Mutating a nanobody against the toxin RelE

The target is the addiction module toxin RelE from Bacteroidota: MSYKIETIPVFDKQVKKLSKKHTSFKDDLTELALSLNEVPTQGIPLGNDCYKIRMAITSKGKGKSKGARLITHIYFSGEIIYMLYVFDKSEIENISPKKIKELLSYISR

The starting nanobody, numbered sequentially along its chain, is: QVQLQESGGGLVQAGGSLRLSCAASGSTSKIYSMGWYRQAPGKQRELVAHSLLRTSDYYADSVKGRFTISRDNAKNTVYLQMNSLKPEDTAVYYCNARTAKDPKDFQSYWGQGTQVTVSS

Co-folded model of the target and the binder:
Amino acid sequence: MSYKIETIPVFDKQVKKLSKKHTSFKDDLTELALSLNEVPTQGIPLGNDCYKIRMAITSKGKGKSKGARLITHIYFSGEIIYMLYVFDKSEIENISPKKIKELLSYISR
Amino acid sequence: QVQLQESGGGLVQAGGSLRLSCAASGSTSKIYSMGWYRQAPGKQRELVAHSLLRTSDYYADSVKGRFTISRDNAKNTVYLQMNSLKPEDTAVYYCNARTAKDPKDFQSYWGQGTQVTVSS
């Protein structure tokens, strides 16, 4: 059985913002979500079962290195992937451990 | 709303090759993923390979280097080239397509399956 995708309100706000800026963004994110649904552990581990995944923003035409970054948390025993945050690399260089801890606090488990 | 038709299965000797095809019809405009699963008798269905529009193709470790997935989006058709076949590749191979309305809302569609039998 595939992992269920869940989001938090902070993530949803970022998706709205990036979708307004980049016409391809929702389709790009949806495709990555389908990949994660079948292969949940992708990207660079950040600790606390969190991962950072590179994602192209196709309408920018620049590839994954200059696209977006997706922060996930994997709840293995419940088979759930939480999408915690997404940001454009050109606007934010990286995300701090403090921010990750804050994002995890929105998961009430 | 999506119908899938597999073809290309059959009986082949170990070391041989087969090419599977799967054509999608119906409401195909939002197909994000097409792929292949297999199920051997007494085993769970397992993902073999899947192809996405913008993301690198995925392969199960057991088939890497031997199988190649490809997709013709104009025909809504996915192919699985299976080389260097082994008896343990014997299974029913199922085509899968997935549509999505948003990142959290996926719908899966399955073909009827095509038998692949690899004799030693």

Every structure here is modeled, and every verdict on binding is a prediction drawn from such a model rather than a measurement.

The first candidate puts valine in place of Leu52 in the nanobody's CDR2. It ranks far worse than the starting sequence, which remains the working design. Leu52 rests against target Leu34, which the shorter valine may not reach, but the mutant cannot be placed reliably enough to tell.

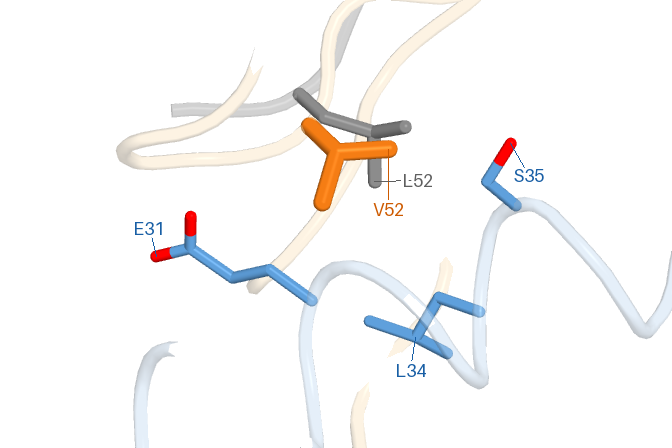
Valine (orange) in place of Leu52 (gray), with target Glu31, Leu34 and Ser35 (blue). In every panel, a dashed line is a polar contact in that particular model; the discussion ignores those that don't recur across predictions.

Next come isoleucine in place of Arg98 and glutamate in place of Phe106, both in CDR3. The predicted loss is large. Arg98 forms a salt bridge with target Glu38 and hydrogen bonds to Asn37 and the Leu34 backbone, while Phe106 lies against target Ile5, Ala33, Leu34 and Asn37. The new arrangement is uncertain, but removing a charge pair and bringing charge to a largely nonpolar patch could both hurt.

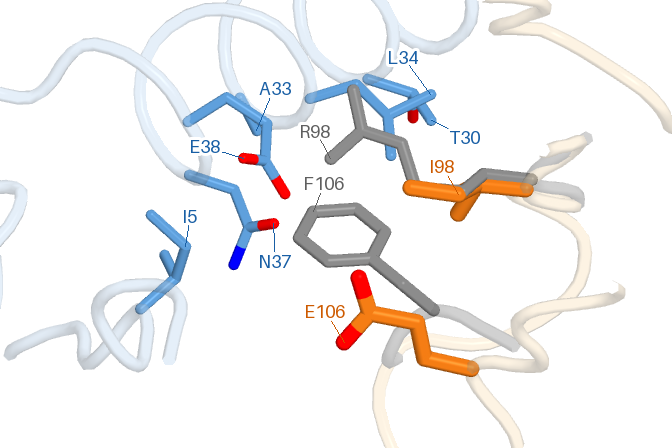
Isoleucine and glutamate in place of Arg98 and Phe106, overlaid on the earlier pose, with target Ile5, Leu34, Asn37 and Glu38.

With leucine in place of Arg54 in CDR2, the nanobody ranks lower. The arginine pairs with Asp27 and Asp28 on an acidic stretch of target helix. Leucine cannot form these salt bridges, a plausible cause, although its own position is unresolved.

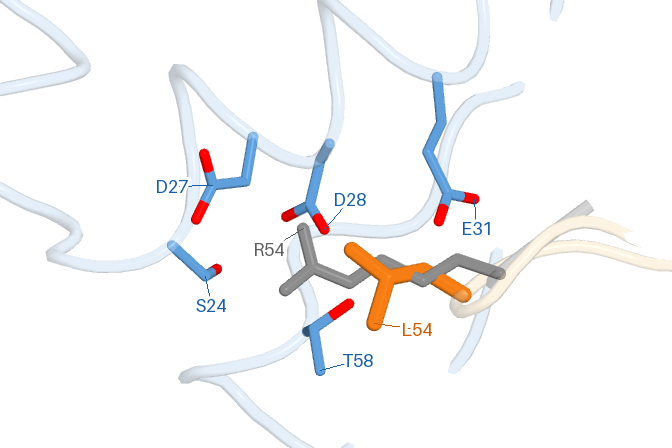
Leucine in place of Arg54, with target Asp27, Asp28 and Glu31.

A candidate with glycine in place of His50 in CDR2 and valine in place of Arg98 is inferior by the score. Both original side chains touch target Glu38. The model offers no dependable new contacts, but neither replacement side chain can partner a carboxylate.

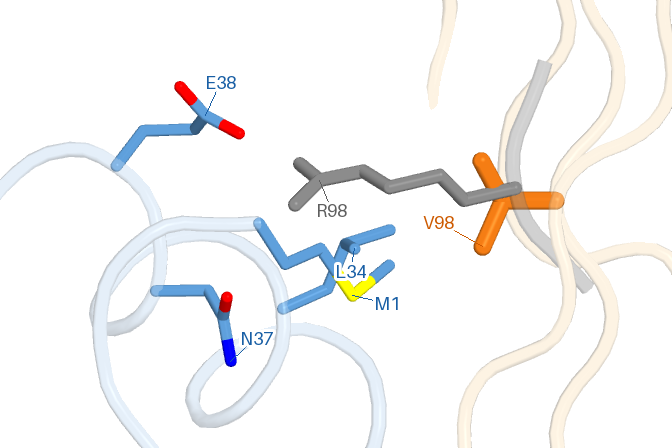
Valine in place of Arg98, with target Leu34, Asn37 and Glu38.

Serine in place of Thr55 in CDR2, together with serine in place of Arg98, has a negative predicted effect. Ser55 preserves the hydrogen bonds to target Glu31. Ser98 touches only target Leu34, giving up the arginine's salt bridge and hydrogen bonds. That loss may matter, though the two mutations are not tested apart.

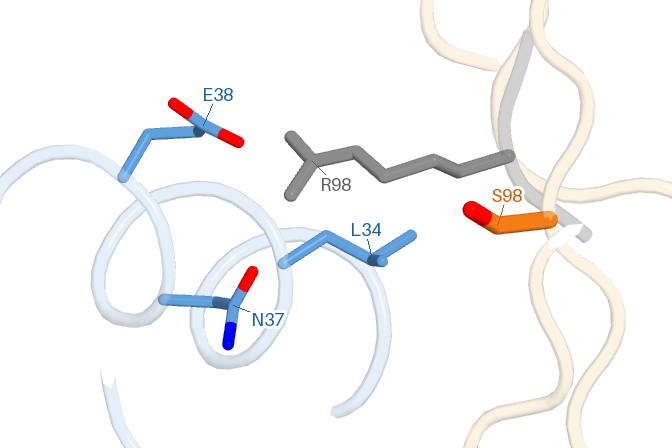
Serine in place of Arg98, with target Leu34, Asn37 and Glu38.

Isoleucine in place of Leu52 ranks worse. It touches target Glu31 and Ser35 as well as Leu34, but its neighbors change too. Binder Leu53 loses its backbone hydrogen bond to target Glu31, and binder Arg54 trades a salt bridge with Asp27 for one with Glu31. The added packing seems to come at the expense of the surrounding loop.

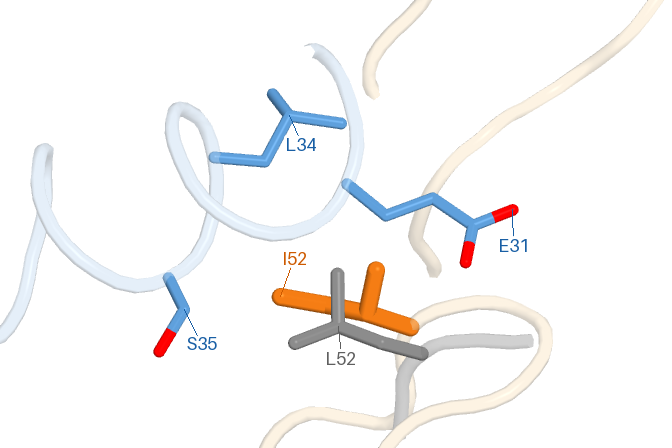
Isoleucine in place of Leu52, with target Glu31, Leu34 and Ser35.

Pairing histidine in place of Tyr32 in CDR1 with tryptophan in place of Phe106 brings a predicted loss. Tyr32 hydrogen bonds to target Asp27 and leans on Thr30 and Leu34, a span the smaller histidine may not cover. Without a trustworthy structure, neither mutation can be singled out.

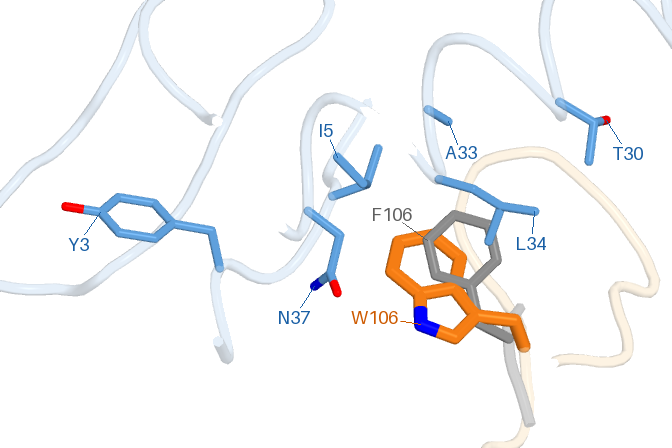
Tryptophan in place of Phe106, with target Ile5, Ala33, Leu34 and Asn37.

Aspartate in place of Tyr32, again with tryptophan in place of Phe106, ranks far lower than the working design. This complex is also uncertain, but it differs from the previous candidate only at position 32. Aspartate probably fares worse than histidine because it has no ring to pack and brings negative charge toward target Asp27.

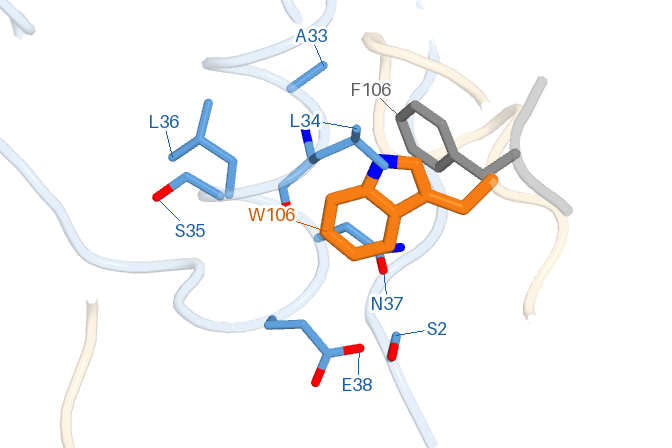
Tryptophan in place of Phe106, overlaid on the earlier pose, with target Ala33, Leu34 and Asn37.

The next candidate has leucine in place of Ser33 in CDR1. It ranks better and becomes the working design. Serine only grazes target Leu34, whereas leucine settles against both Leu34 and Ser35, probably filling space beside the helix with nonpolar surface. Binder His50 and Thr55 gain hydrogen bonds to target Ser35 and Lys64, respectively, although binder Leu52 and Arg98 give up their packing against Leu34.

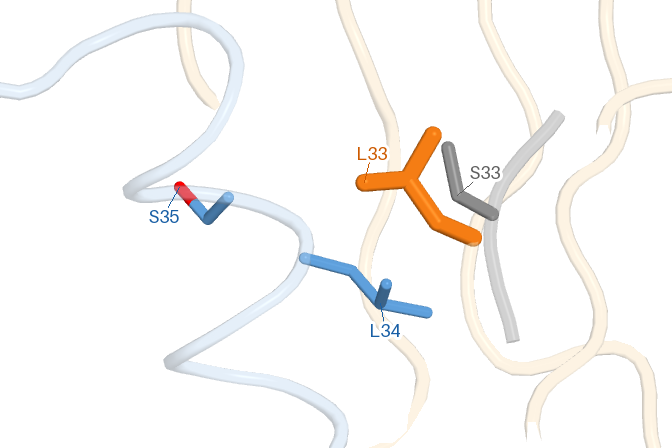
Leucine in place of Ser33, with target Leu34 and Ser35.

Lysine in place of Tyr32 and threonine in place of Leu52 leave the ranking about level, and neither is kept. Lys32 turns the hydrogen bond with target Asp27 into a salt bridge but loses Thr30, while Thr52 keeps target Glu31 and loses Ser35. The new charge pair may offset the thinner packing.

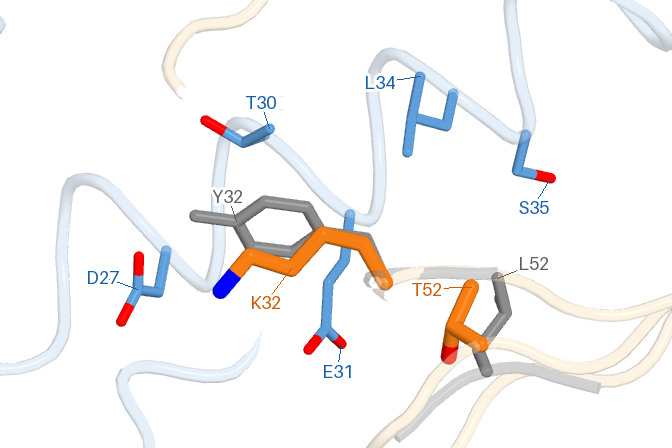
Lysine and threonine in place of Tyr32 and Leu52, with target Asp27, Glu31, Leu34 and Ser35.

For arginine in place of Thr55 with tryptophan in place of Phe106, the predicted effect is positive, and both join the working design. Arg55 keeps the backbone hydrogen bond to target Glu31 and drops the one to Lys64, reaching instead to Leu32 and the backbone of the target's own Arg54. Trp106 still lies against target Leu34 and Asn37 and adds a hydrogen bond to Asn37, which a phenylalanine ring cannot donate. Binder Lys30 also gains a salt bridge with target Asp27. Either mutation, or both, could account for the gain.

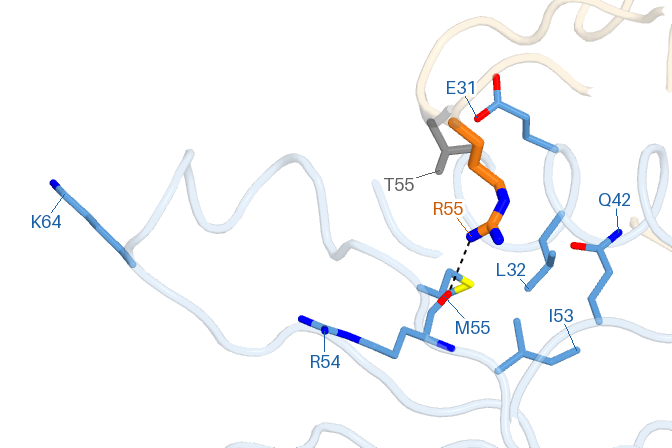
Arginine in place of Thr55, with target Glu31, Leu32, Arg54 and Lys64.

Asparagine in place of His50 plus glutamine in place of Arg54 is inferior by the score. Asn50 loses the histidine's hydrogen bond and packing with target Ser35 and hardly reaches Glu38. Gln54 hydrogen bonds to target Thr58 but forfeits the salt bridges to Asp27 and Asp28, which appears a poor exchange.

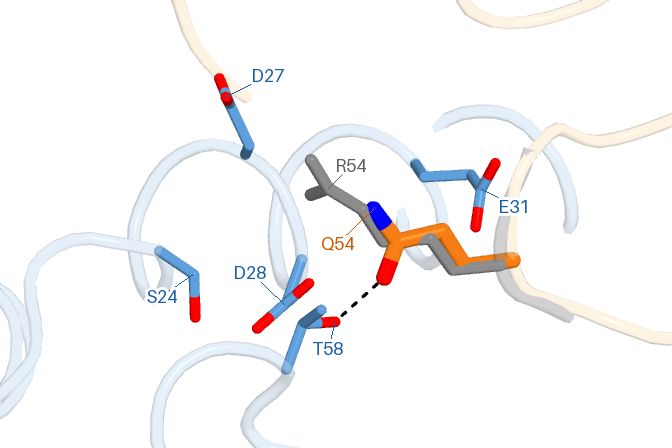
Glutamine in place of Arg54, with target Asp27, Asp28, Glu31 and Thr58.

With glutamine in place of Asp102 in CDR3, the candidate ranks lower. Both residues merely brush target Lys26 and Thr30. Binder Lys104 loses its contact with target Thr7, but the contacts at the mutated position do not explain the result.

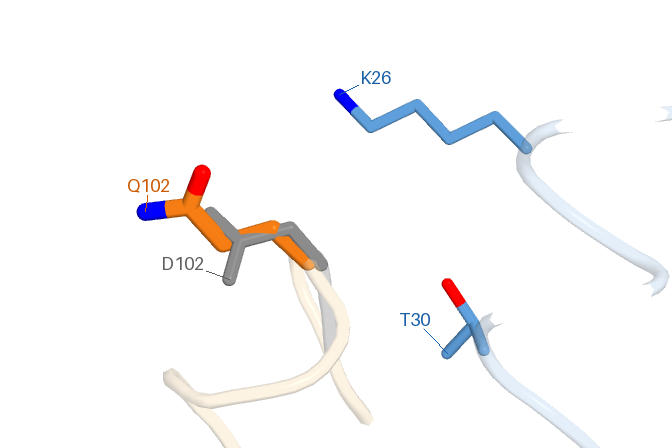
Glutamine in place of Asp102, with target Lys26 and Thr30.

Leucine in place of Arg98 and serine in place of Pro103, both in CDR3, give a predicted loss. Leu98 touches target Leu34 and Glu38 but cannot keep the salt bridge. Ser103 gains a backbone hydrogen bond to target Thr30 while losing proline's contact with Ala33. Hydrogen bonds from binder His50 and Trp106 also disappear, so the cost may be spread across the interface.

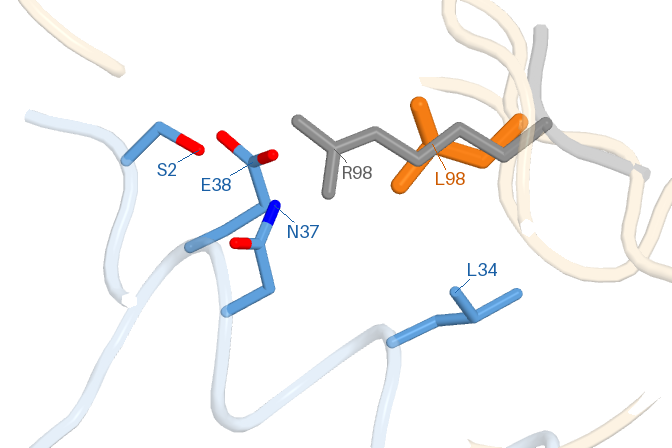
Leucine in place of Arg98, with target Leu34, Asn37 and Glu38.

Another candidate carries isoleucine in place of Leu53 in CDR2 and phenylalanine in place of Pro103. It is superior by the score, and both mutations are carried forward. Ile53 makes the same backbone hydrogen bond to target Glu31 as before. Where proline touched only target Leu29 and Ala33, Phe103 also reaches Ile5, Thr7, Phe11 and Met83 and makes a backbone hydrogen bond to Thr30. The ring appears to fill a mostly hydrophobic pocket between helices and strands, though its effect is not isolated from that of Ile53.

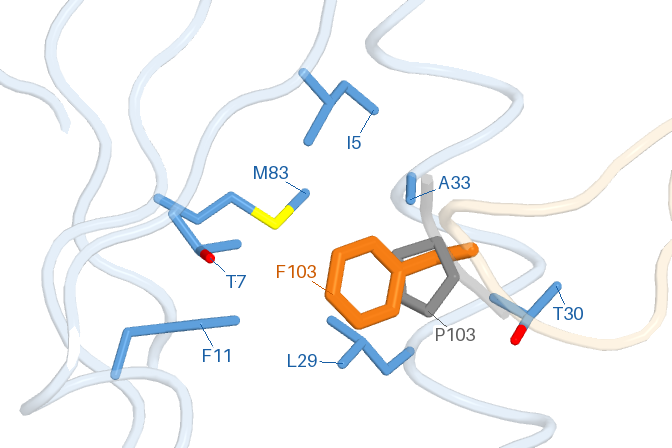
Phenylalanine in place of Pro103, with target Ile5, Thr7, Phe11, Leu29, Ala33 and Met83.

Tryptophan in place of Leu33 with leucine in place of Phe103 ranks far worse. Trp33 touches target Leu34 just as leucine did, while Leu103 retains only target Ile5 and Leu29. Binder Lys30, Tyr37 and His50 lose contacts as well. An underfilled pocket and crowding by the bulky tryptophan are both plausible causes.

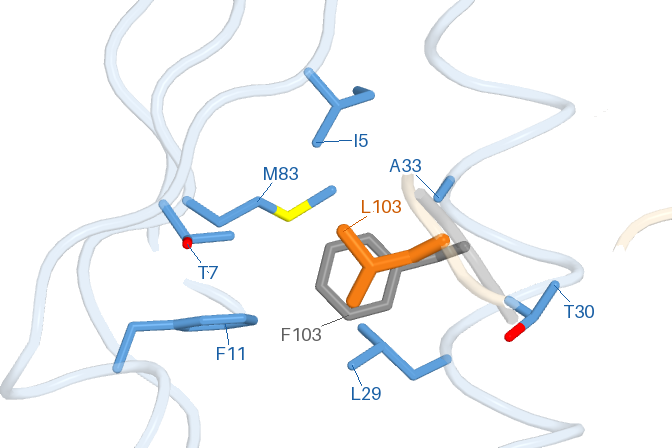
Leucine in place of Phe103, with target Ile5, Thr7, Phe11, Leu29, Ala33 and Met83.

The best design overall carries Leu33, Ile53, Arg55, Phe103 and Trp106. It ranks far higher than the start, and its interface is predicted with moderate confidence. Its sequence is: QVQLQESGGGLVQAGGSLRLSCAASGSTSKIYLMGWYRQAPGKQRELVAHSLIRRSDYYADSVKGRFTISRDNAKNTVYLQMNSLKPEDTAVYYCNARTAKDFKDWQSYWGQGTQVTVSS

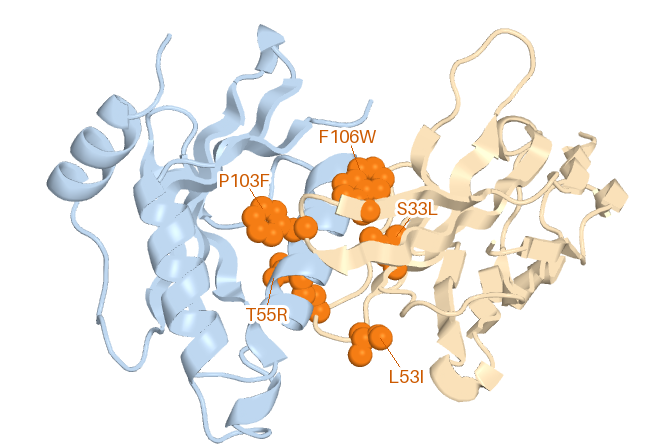
The final complex, with the target pale blue, the nanobody pale orange and the side chains that differ from the start as orange spheres.

The predictions favor a binder that covers the target helix from Asp27 to Glu38 with positive charge at both ends and nonpolar side chains between. At one end, binder Arg54 and Lys30 pair with the acidic cluster of Asp27, Asp28 and Glu31. At the other, binder Arg98 pairs with target Glu38, supported by a hydrogen bond from framework Tyr37. Between them, binder Tyr32, Leu33 and Trp106 gather around target Leu34, binder His50 hydrogen bonds to target Ser35, and the CDR2 backbone holds target Glu31. The favored design also sets an aromatic ring at position 103 into the pocket lined by target Ile5, Phe11, Leu29 and Met83, and extends a long polar side chain from position 55 to target Leu32 and Gln42.

The predictions disfavor every candidate that gives up binder Arg54 or Arg98, as well as aspartate at position 32, valine or isoleucine at 52 and glutamine at 102. Smaller residues at 50, glutamate at 106, tryptophan at 33 and leucine at 103 also look best avoided, though the evidence against them comes only from paired mutations.